Reading a nanobody's interface with a DUF4276 protein

An aspartate stands on a helix of the target, its negative charge facing the binder, and much of this interface gathers around it. The target is a DUF4276 domain-containing protein from Bacillales, and the binder is a nanobody. Every structure and every effect on binding described here comes from a model's predictions, not from a laboratory measurement.

Target sequence: MTTRSLKVLIYGEGPTDIGTVDPSGTWDKGCIVKLIERINSNVQLDFISPPRKEEISHIPIIPIRGRKKFRGHGAIINKLVLYGRKKHFNYDLVIYYGDTDKEAGAKNTRLNAKKESEEAYRQAFEAFDFFQVNGIPVIPLRMLESWLLADPNSFAQAFRRHIQLPNDPEYLWGDKHNPSSNYPKHVLKRVLSQLNQVPSNITFCQIVEHMDLETLKRRCPISFSPFINCAQDKIK
Starting nanobody sequence: EVQLVESGGGLVQTGDSLRLSCAASGSTYFKWSRAWFRQAPGKQRELVARVTFSGRTEYADFAKVRFTISRDTAKQTVYLQMSSLRPEDTAVYYCAVDFLGKRYWGQGTQVTVSS

Modelled complex:
Amino acid sequence: MTTRSLKVLIYGEGPTDIGTVDPSGTWDKGCIVKLIERINSNVQLDFISPPRKEEISHIPIIPIRGRKKFRGHGAIINKLVLYGRKKHFNYDLVIYYGDTDKEAGAKNTRLNAKKESEEAYRQAFEAFDFFQVNGIPVIPLRMLESWLLADPNSFAQAFRRHIQLPNDPEYLWGDKHNPSSNYPKHVLKRVLSQLNQVPSNITFCQIVEHMDLETLKRRCPISFSPFINCAQDKIK
Amino acid sequence: EVQLVESGGGLVQTGDSLRLSCAASGSTYFKWSRAWFRQAPGKQRELVARVTFSGRTEYADFAKVRFTISRDTAKQTVYLQMSSLRPEDTAVYYCAVDFLGKRYWGQGTQVTVSS
């Protein structure tokens, strides 16, 4: 069986979820990359080492039409694509991981959550379309930890113990400064502590290795489904 | 969550014009990629025209001169204006939207062009 290979340019803002690149260029792949690699076992992904934020931050945002410019996630994709062109990279696919770590507030309503996710993905798709690149946006509604909390069987397989997880992982929210709150990072930390584990790239990759993607689509339909639908369409 | 309803099909003569409409509900319709496809009996469904995510229009070669895709933001509706219709344009015409990484289809509207 011949495995198809795709060359991939990837970037995500914020710490560590796609992994870290040291000044020498060595890349320690993060759990998002491991998740993406699981989408189609018949396709090998050959990643270009992701740029550091400093390598793209100065790249200007260009106008879409007249004075209109890309905003939010679209602006970052603009910088990433122009970076790739400046470096003369040859790639089949662009993957953008969105950093949506927000400070505030009360739990979102389902309607507001859908609107926020739709707008985030729309911004990304607009930019990919404008630059005519084959792109996959990866944009958790609030943060990745909500996706990590979606499949109890992934924990059972990774850590060999059954554990109860929240019913609505995408709607977890709370005070980031109160470790007992429903802030998703705090919830995940408490769940892992019950399993004698700590949050780390290693434990996140173990969870991702065992995730059932259909369970994630069902349990995180607002932000995981747009990602996985696009990814399954593009990674062939 | 996204529902597409096509209308405006029918039986017309060679050389006539026809305007197809596609209304969408449940989301901000005009900001998402919209397309018209068609499928003649025994043939594969083929692109006719698209308005892309960035607002560009794209046309199949057979449609570039005779067909125009447009939209009305007030009515959340996309149109396909077809001119100089020919018998080979006979097909079921489908509206499509690319929404959150997935393509959704309407029920289709029949266009029949007689000699």

Residues are numbered sequentially along each chain. The aspartate is the target's Asp129. Close by lie the target's Phe125, Glu126 and Phe130, with Glu118, Tyr121 and Arg122 further along the helices, Pro226 to Cys230 to one side, and Ile64 and Arg65 on a loop. In the starting nanobody, CDR2 covers Asp129: Thr52, Ser54 and Arg56 all bond to it, and Arg56 adds opposite charge. CDR1 lies near Arg122, and CDR3 near Glu118. This design is the first incumbent. A mutant predicted to bind better replaces it; otherwise its swaps are dropped.

What happens to predicted binding in the Ser54Gly + Phe99Trp mutant? In the incumbent, Ser54 bonds to the target's Asp129 through both side chain and backbone and touches Phe130, while Phe99 rests on Glu118. Predicted binding drops sharply, and the model finds no dependable placement for the mutant. Glycine has no side chain to bond with Asp129, which may contribute, though the two swaps can't be separated.

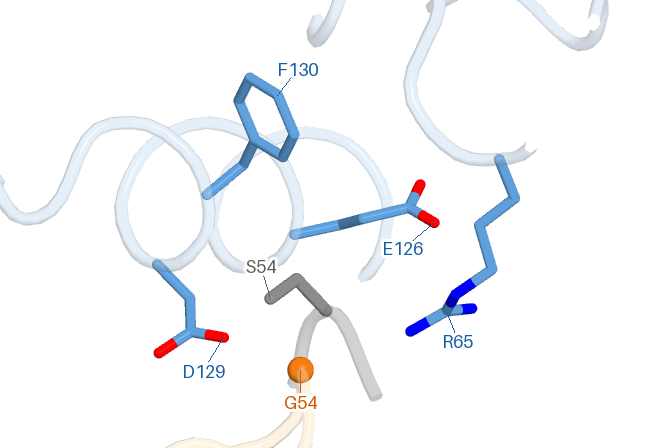
Ser54Gly in close-up, with the old side chain gray, the new one orange and the target's Arg65, Glu126, Asp129 and Phe130 blue. Only one of the repeated predictions is pictured each time, with dashes for its possible hydrogen bonds; the description keeps to bonds found in a majority of the models.

Would the nanobody be expected to hold the target more firmly with Ser54Leu + Gly101Met? Ser54 has the Asp129 bonds just described, and Gly101, in CDR3, only grazes the target's Phe125, Pro226, Asn229 and Cys230. No, far less firmly, by prediction, and again no trustworthy pose emerges. Leucine can't hydrogen-bond through its side chain, so it probably serves Asp129 poorly.

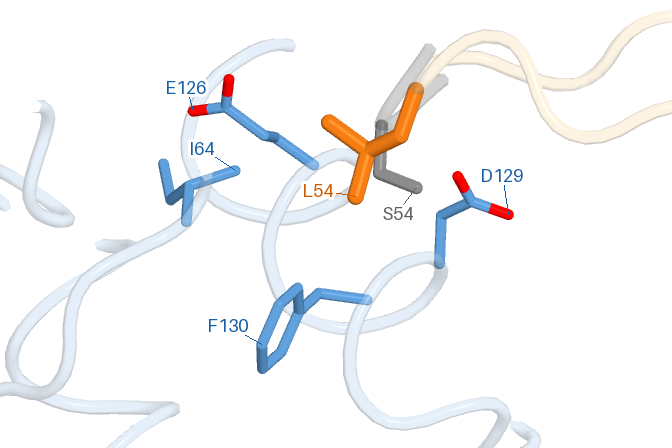
Ser54Leu in close-up, beside the target's Ile64, Glu126, Asp129 and Phe130.

Is predicted binding gained or reduced with Trp32Lys + Gly101Met? Trp32, in CDR1, lies against the target's Glu118, Arg122 and Phe125, and Gly101 makes its same light contacts. It is greatly reduced, with the binding position left uncertain. Lysine gives up a broad aromatic surface and brings positive charge towards Arg122, a plausible source of trouble.

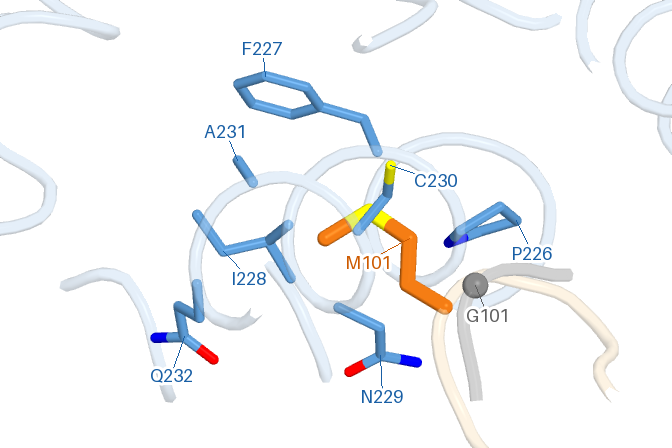
Gly101Met laid onto the earlier design's pose, near the target's Pro226, Asn229 and Cys230.

Does the Lys31Ile + Phe99Lys mutant enhance predicted binding to the target? Lys31 sits against the target's Arg122, a like charge, and Phe99 rests on Glu118. No, predicted binding falls heavily, and the model can't settle the complex. Charge alone would favor both swaps, since one removes a repulsion and the other sets lysine near an acid, so the contacts don't explain this result.

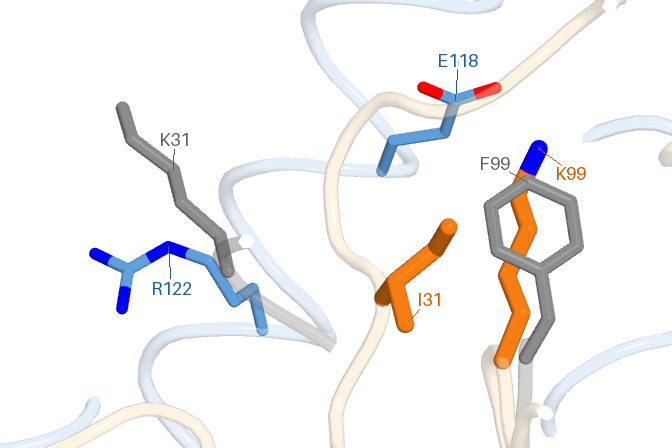
Lys31Ile and Phe99Lys laid onto the earlier design's pose, near the target's Glu118 and Arg122.

What happens to predicted binding in the Phe53Tyr + Gly55Asp mutant? Both positions are in CDR2. Phe53 lies on the target's Phe125 and Asp129 and bonds to Asp129 through its backbone; Gly55 has no lasting contact. Predicted binding improves, so both swaps are carried forward. Tyr53 keeps the same neighbors but not the backbone bond, and Asp55 just reaches the target's Arg65. That opposite charge may help, though the gain belongs to the pair.

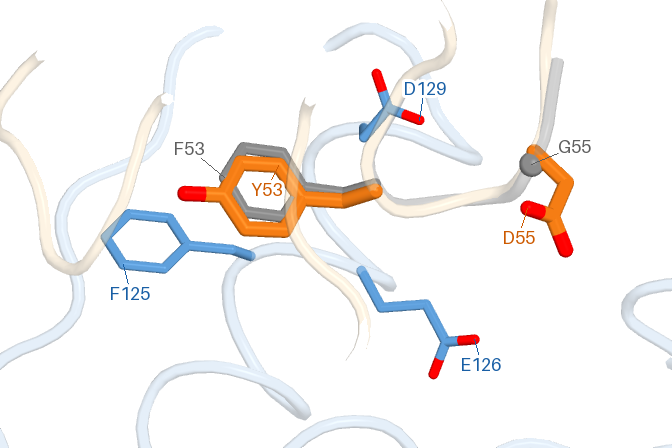
Phe53Tyr and Gly55Asp in close-up, with the target's Phe125, Glu126 and Asp129.

Would the new incumbent be expected to grip more firmly with Thr52Ser + Ser54Asn? Thr52 bonds to the target's Asp129 and lies against it, while Ser54 bonds to Asp129 twice over and touches Phe130. No, much less firmly, by prediction, and the pose is no longer reliable. Both newcomers are polar and could still hydrogen-bond, so lost polarity isn't the answer; the contacts leave the cause open.

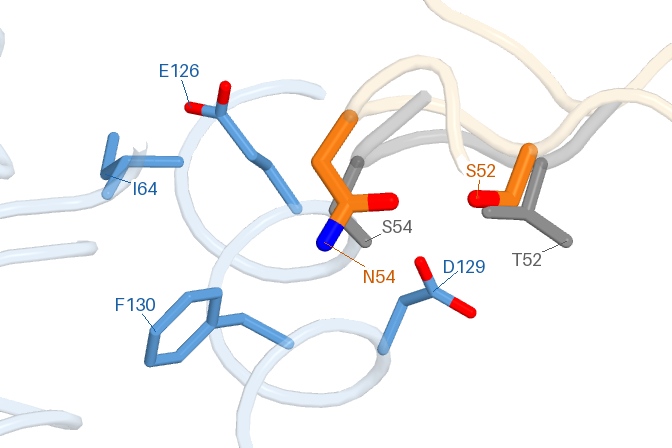
Thr52Ser and Ser54Asn laid onto the earlier design's pose, near the target's Ile64, Glu126, Asp129 and Phe130.

Is predicted binding gained or reduced with Ser27Thr + Ser54His + Leu100Lys? Ser27 bonds to the target's Lys114, Ser54 holds Asp129, and Leu100, in CDR3, nestles against Glu118, Tyr121 and Pro226. It is reduced by a wide margin, and no placement can be trusted. One likely contributor is Leu100Lys, which puts a charged chain where a greasy one met Tyr121 and Pro226.

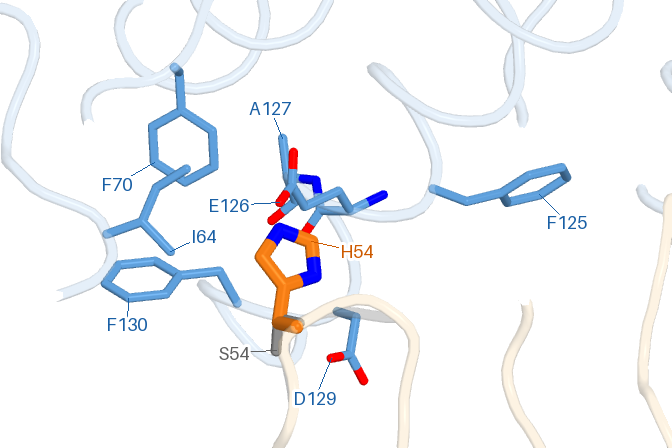
Ser54His laid onto the earlier design's pose, near the target's Ile64, Phe125, Asp129 and Phe130.

Does the Lys31Glu + Ser54Pro + Gly101Asn mutant enhance predicted binding? Lys31 now only skims the target's Arg122, Ser54 still bonds to Asp129, and Gly101 brushes Phe125, Asn229 and Cys230. No, it is predicted to bind far worse, without a clear pose. Glu31 should suit Arg122 on charge, but proline lacks both serine's hydroxyl and a backbone N–H, so position 54 may be the weak point.

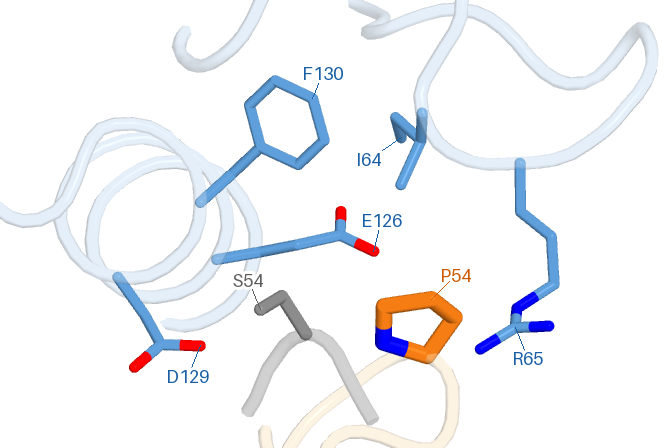
Ser54Pro laid onto the earlier design's pose, near the target's Ile64, Arg65, Asp129 and Phe130.

What happens to predicted binding in the Phe30Leu + Ser54Phe mutant? Phe30, in CDR1, lies on the target's Arg122, and Ser54 keeps its Asp129 bonds. Predicted binding goes down, plainly but not drastically. Leu30 loses touch with the target. Phe54 spreads over Ile64, Glu126, Asp129 and Phe130, with backbone bonds to Arg65 and Asp129. Elsewhere, Arg56 trades its salt bridge with Asp129 for bonds to the target's backbone, and Phe99 leaves Glu118. The lost charge pairing may outweigh the added greasy contact.

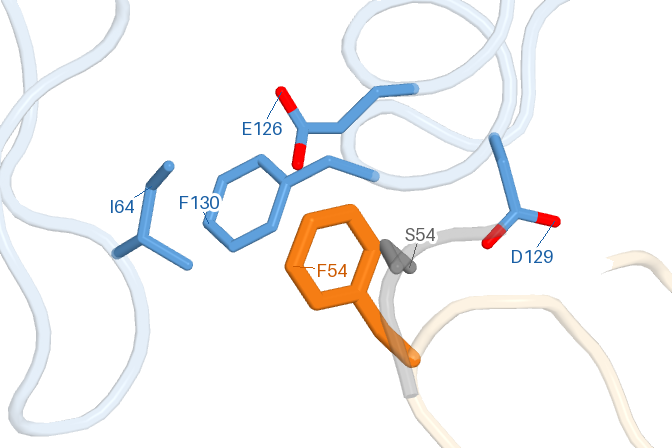
Ser54Phe in close-up, with the target's Ile64, Glu126, Asp129 and Phe130.

Would binding be expected to tighten with Lys31Ile + Tyr53Phe + Phe99Lys? Lys31 skims the target's Arg122, Tyr53 lies on Phe125 and Asp129, and Phe99 meets Glu118. No, it is predicted to be much looser, with no settled pose. Phe53 is still aromatic, and the other two swaps have already appeared together in a poor mutant, so the blame can't be placed on losing tyrosine's hydroxyl.

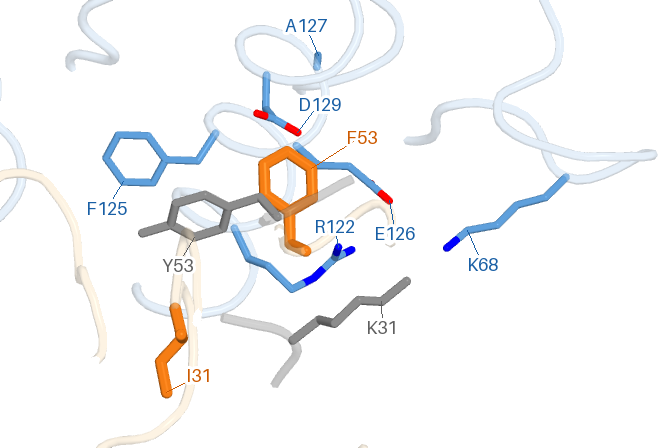
Lys31Ile and Tyr53Phe laid onto the earlier design's pose, near the target's Arg122, Phe125 and Asp129.

Is predicted binding gained or reduced with Thr28Asp + Phe30Ser? Both lie in CDR1. Thr28 has no steady contact, and Phe30 rests on the target's Arg122. It is gained, by a large margin, and both swaps stay. Neither new residue touches the target, yet the interface shifts: Arg50 forms a salt bridge with Asp129, Tyr53 also meets Glu126, and Gly101 and Cys230 bond backbone to backbone. Ser54 gives up its Asp129 bonds. The new charge pairing probably helps, but how these two swaps bring it about isn't clear.

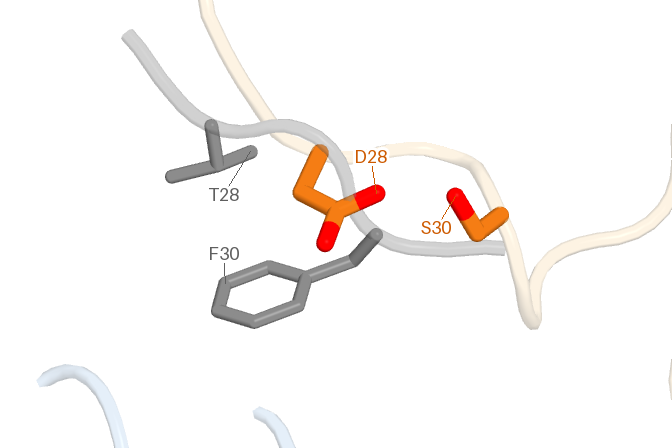
Thr28Asp and Phe30Ser, with the old binder laid onto the new pose; no target residue is close enough to be drawn.

Does the Tyr53Arg + Phe99Leu + Leu100Pro mutant enhance predicted binding? Tyr53 lies on the target's Phe125, Glu126 and Asp129, Phe99 grazes Glu118, and Leu100 contacts Glu118 and Pro226. No, predicted binding is far weaker and the pose unreliable. Arg53 would have acids nearby, so charge isn't the obvious fault; stiff proline in CDR3 may be.

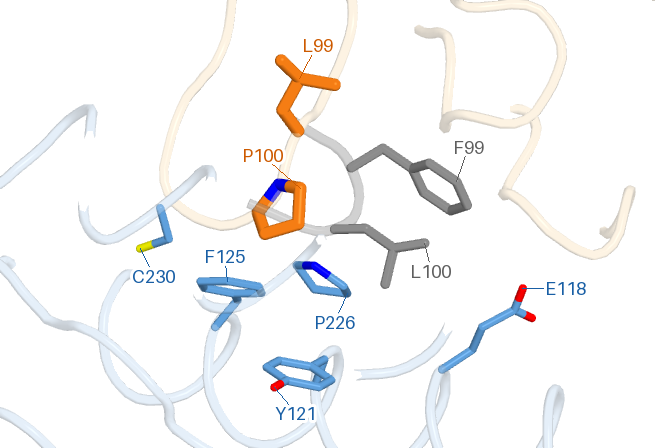
Phe99Leu and Leu100Pro in close-up, with the target's Glu118, Tyr121, Phe125 and Pro226.

What happens to predicted binding in the Thr52Val + Leu100Phe mutant? Thr52 now barely meets the target's Asp129, while Leu100 sits on Glu118 and Pro226. Predicted binding falls steeply, with no dependable pose. Phenylalanine is bulkier than leucine and may fit this spot badly, though Val52 also discards a hydroxyl.

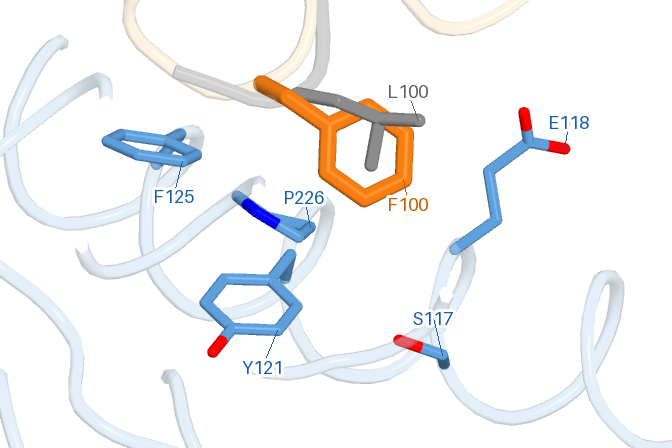
Leu100Phe in close-up, with the target's Glu118, Tyr121, Phe125 and Pro226.

Would Arg50His + Leu100Thr be expected to give a firmer hold? Arg50, in CDR2, has its salt bridge with the target's Asp129, and Leu100 its contacts with Glu118 and Pro226. No, a much weaker one, by prediction. His50 touches nothing steadily, and Thr100 keeps only Pro226. Ser54 regains its Asp129 bonds and Phe130 contact, but that evidently isn't enough. Losing the salt bridge is a likely reason.

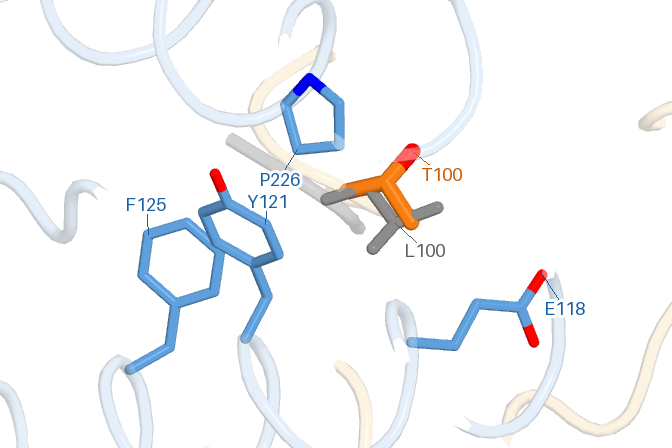
Leu100Thr in close-up, with the target's Glu118, Tyr121, Phe125 and Pro226.

Is predicted binding gained or reduced with Thr52Lys + Leu100Phe? Thr52 grazes the target's Asp129, and Leu100 lies on Glu118 and Pro226. It is reduced, severely. Lys52 still only grazes Asp129. Phe100 reaches further, adding Tyr121 and Phe125, but the backbone bond between Gly101 and Cys230 disappears. The larger ring may disturb its neighbor.

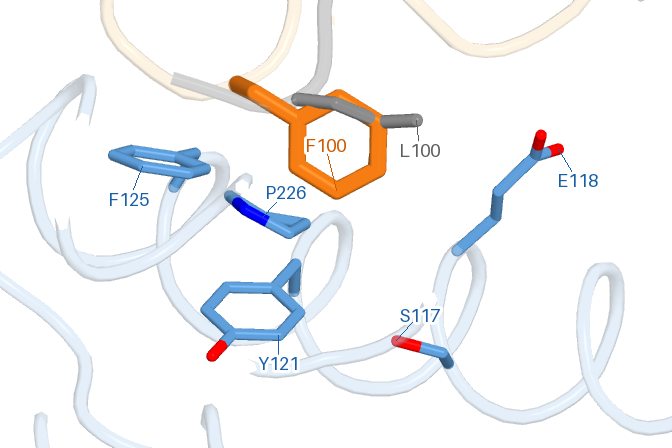
Leu100Phe in close-up, this time alongside Thr52Lys, with the target's Glu118, Tyr121, Phe125 and Pro226.

Does the Ser33Pro + Ser54Asp + Phe99Tyr mutant enhance predicted binding? Ser33, in CDR1, has no steady contact; Ser54 skims the target's Ile64, Arg65 and Glu126; Phe99 skims Glu118. Yes, predicted binding improves, and all three swaps are kept. Pro33 still touches nothing. Asp54 sits on Ile64 and bonds to Arg65 through its backbone, Tyr99 bonds to Glu118 and lies against it, and Tyr53 now also meets Arg122. Tyrosine's hydroxyl, which phenylalanine lacks, probably accounts for the new bond to Glu118.

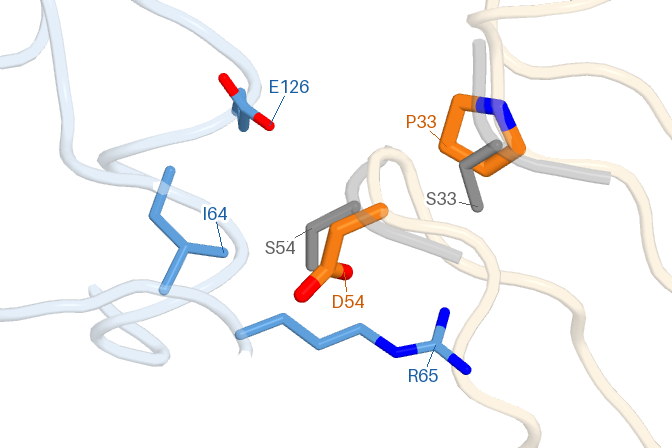
Ser33Pro and Ser54Asp in close-up, with the target's Ile64, Arg65 and Glu126.

What happens to predicted binding in the Tyr53Thr + Leu100Phe mutant? Tyr53 spans the target's Arg122, Phe125, Glu126 and Asp129, and Leu100 rests on Glu118 and Pro226. Predicted binding drops severely. Thr53 keeps contact with Glu126 and gains a backbone bond to Asp129, while Phe100 adds Ser117 and Tyr121. Threonine is too small to replace tyrosine's broad reach, which may explain part of the loss.

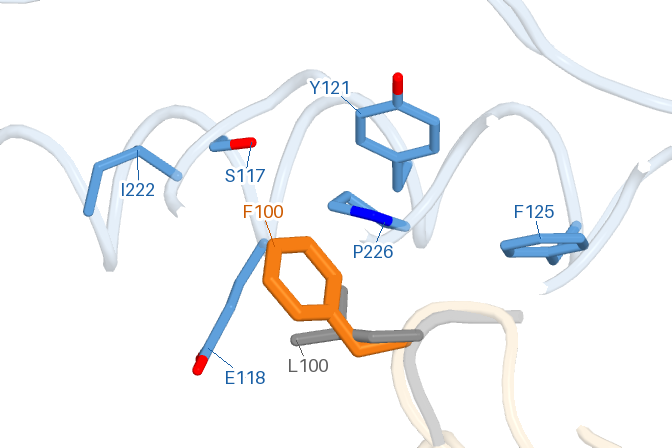
Leu100Phe in close-up, here alongside Tyr53Thr, with the target's Ser117, Glu118, Tyr121 and Pro226.

The best design overall is therefore the mutant that brought in Pro33, Asp54 and Tyr99, on top of Asp28, Ser30, Tyr53 and Asp55. It is predicted to bind far better than the starting nanobody.

Final nanobody sequence: EVQLVESGGGLVQTGDSLRLSCAASGSDYSKWPRAWFRQAPGKQRELVARVTYDDRTEYADFAKVRFTISRDTAKQTVYLQMSSLRPEDTAVYYCAVDYLGKRYWGQGTQVTVSS

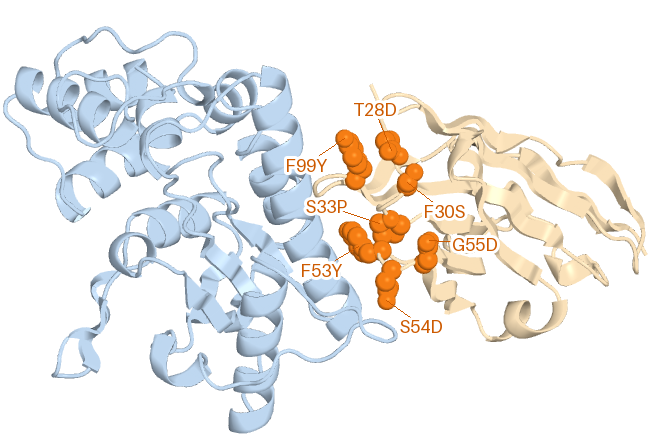
The whole final complex, target pale blue and binder pale orange, with the side chains that differ from the start as orange spheres.

What does this target want from a binder? The predictions favor a basic residue facing Asp129, the role Arg50 takes in the final design, and a broad aromatic at position 53, where tyrosine spans Arg122, Phe125, Glu126 and Asp129. They favor Tyr99, able to bond to Glu118, and a mid-sized greasy Leu100 against Glu118 and Pro226: lysine, proline, threonine and phenylalanine there all appear in losing mutants. Near Arg65, acids at 54 and 55 appear in improved designs. Asp54, though, was tried only after the interface had shifted; before that, Ser54 held Asp129, and every replacement tried came with a loss.

Trp32 and Gly101 look worth keeping, as does Thr52, since their replacements appear only in losing mutants. In CDR1, polar residues at 28 and 30 accompany a large predicted gain without touching the target. The things to avoid are positive charge at 32, beside Arg122, and extra bulk at 100, even when it adds contacts. Because every mutant combined swaps, these remain leanings about single positions, not proofs.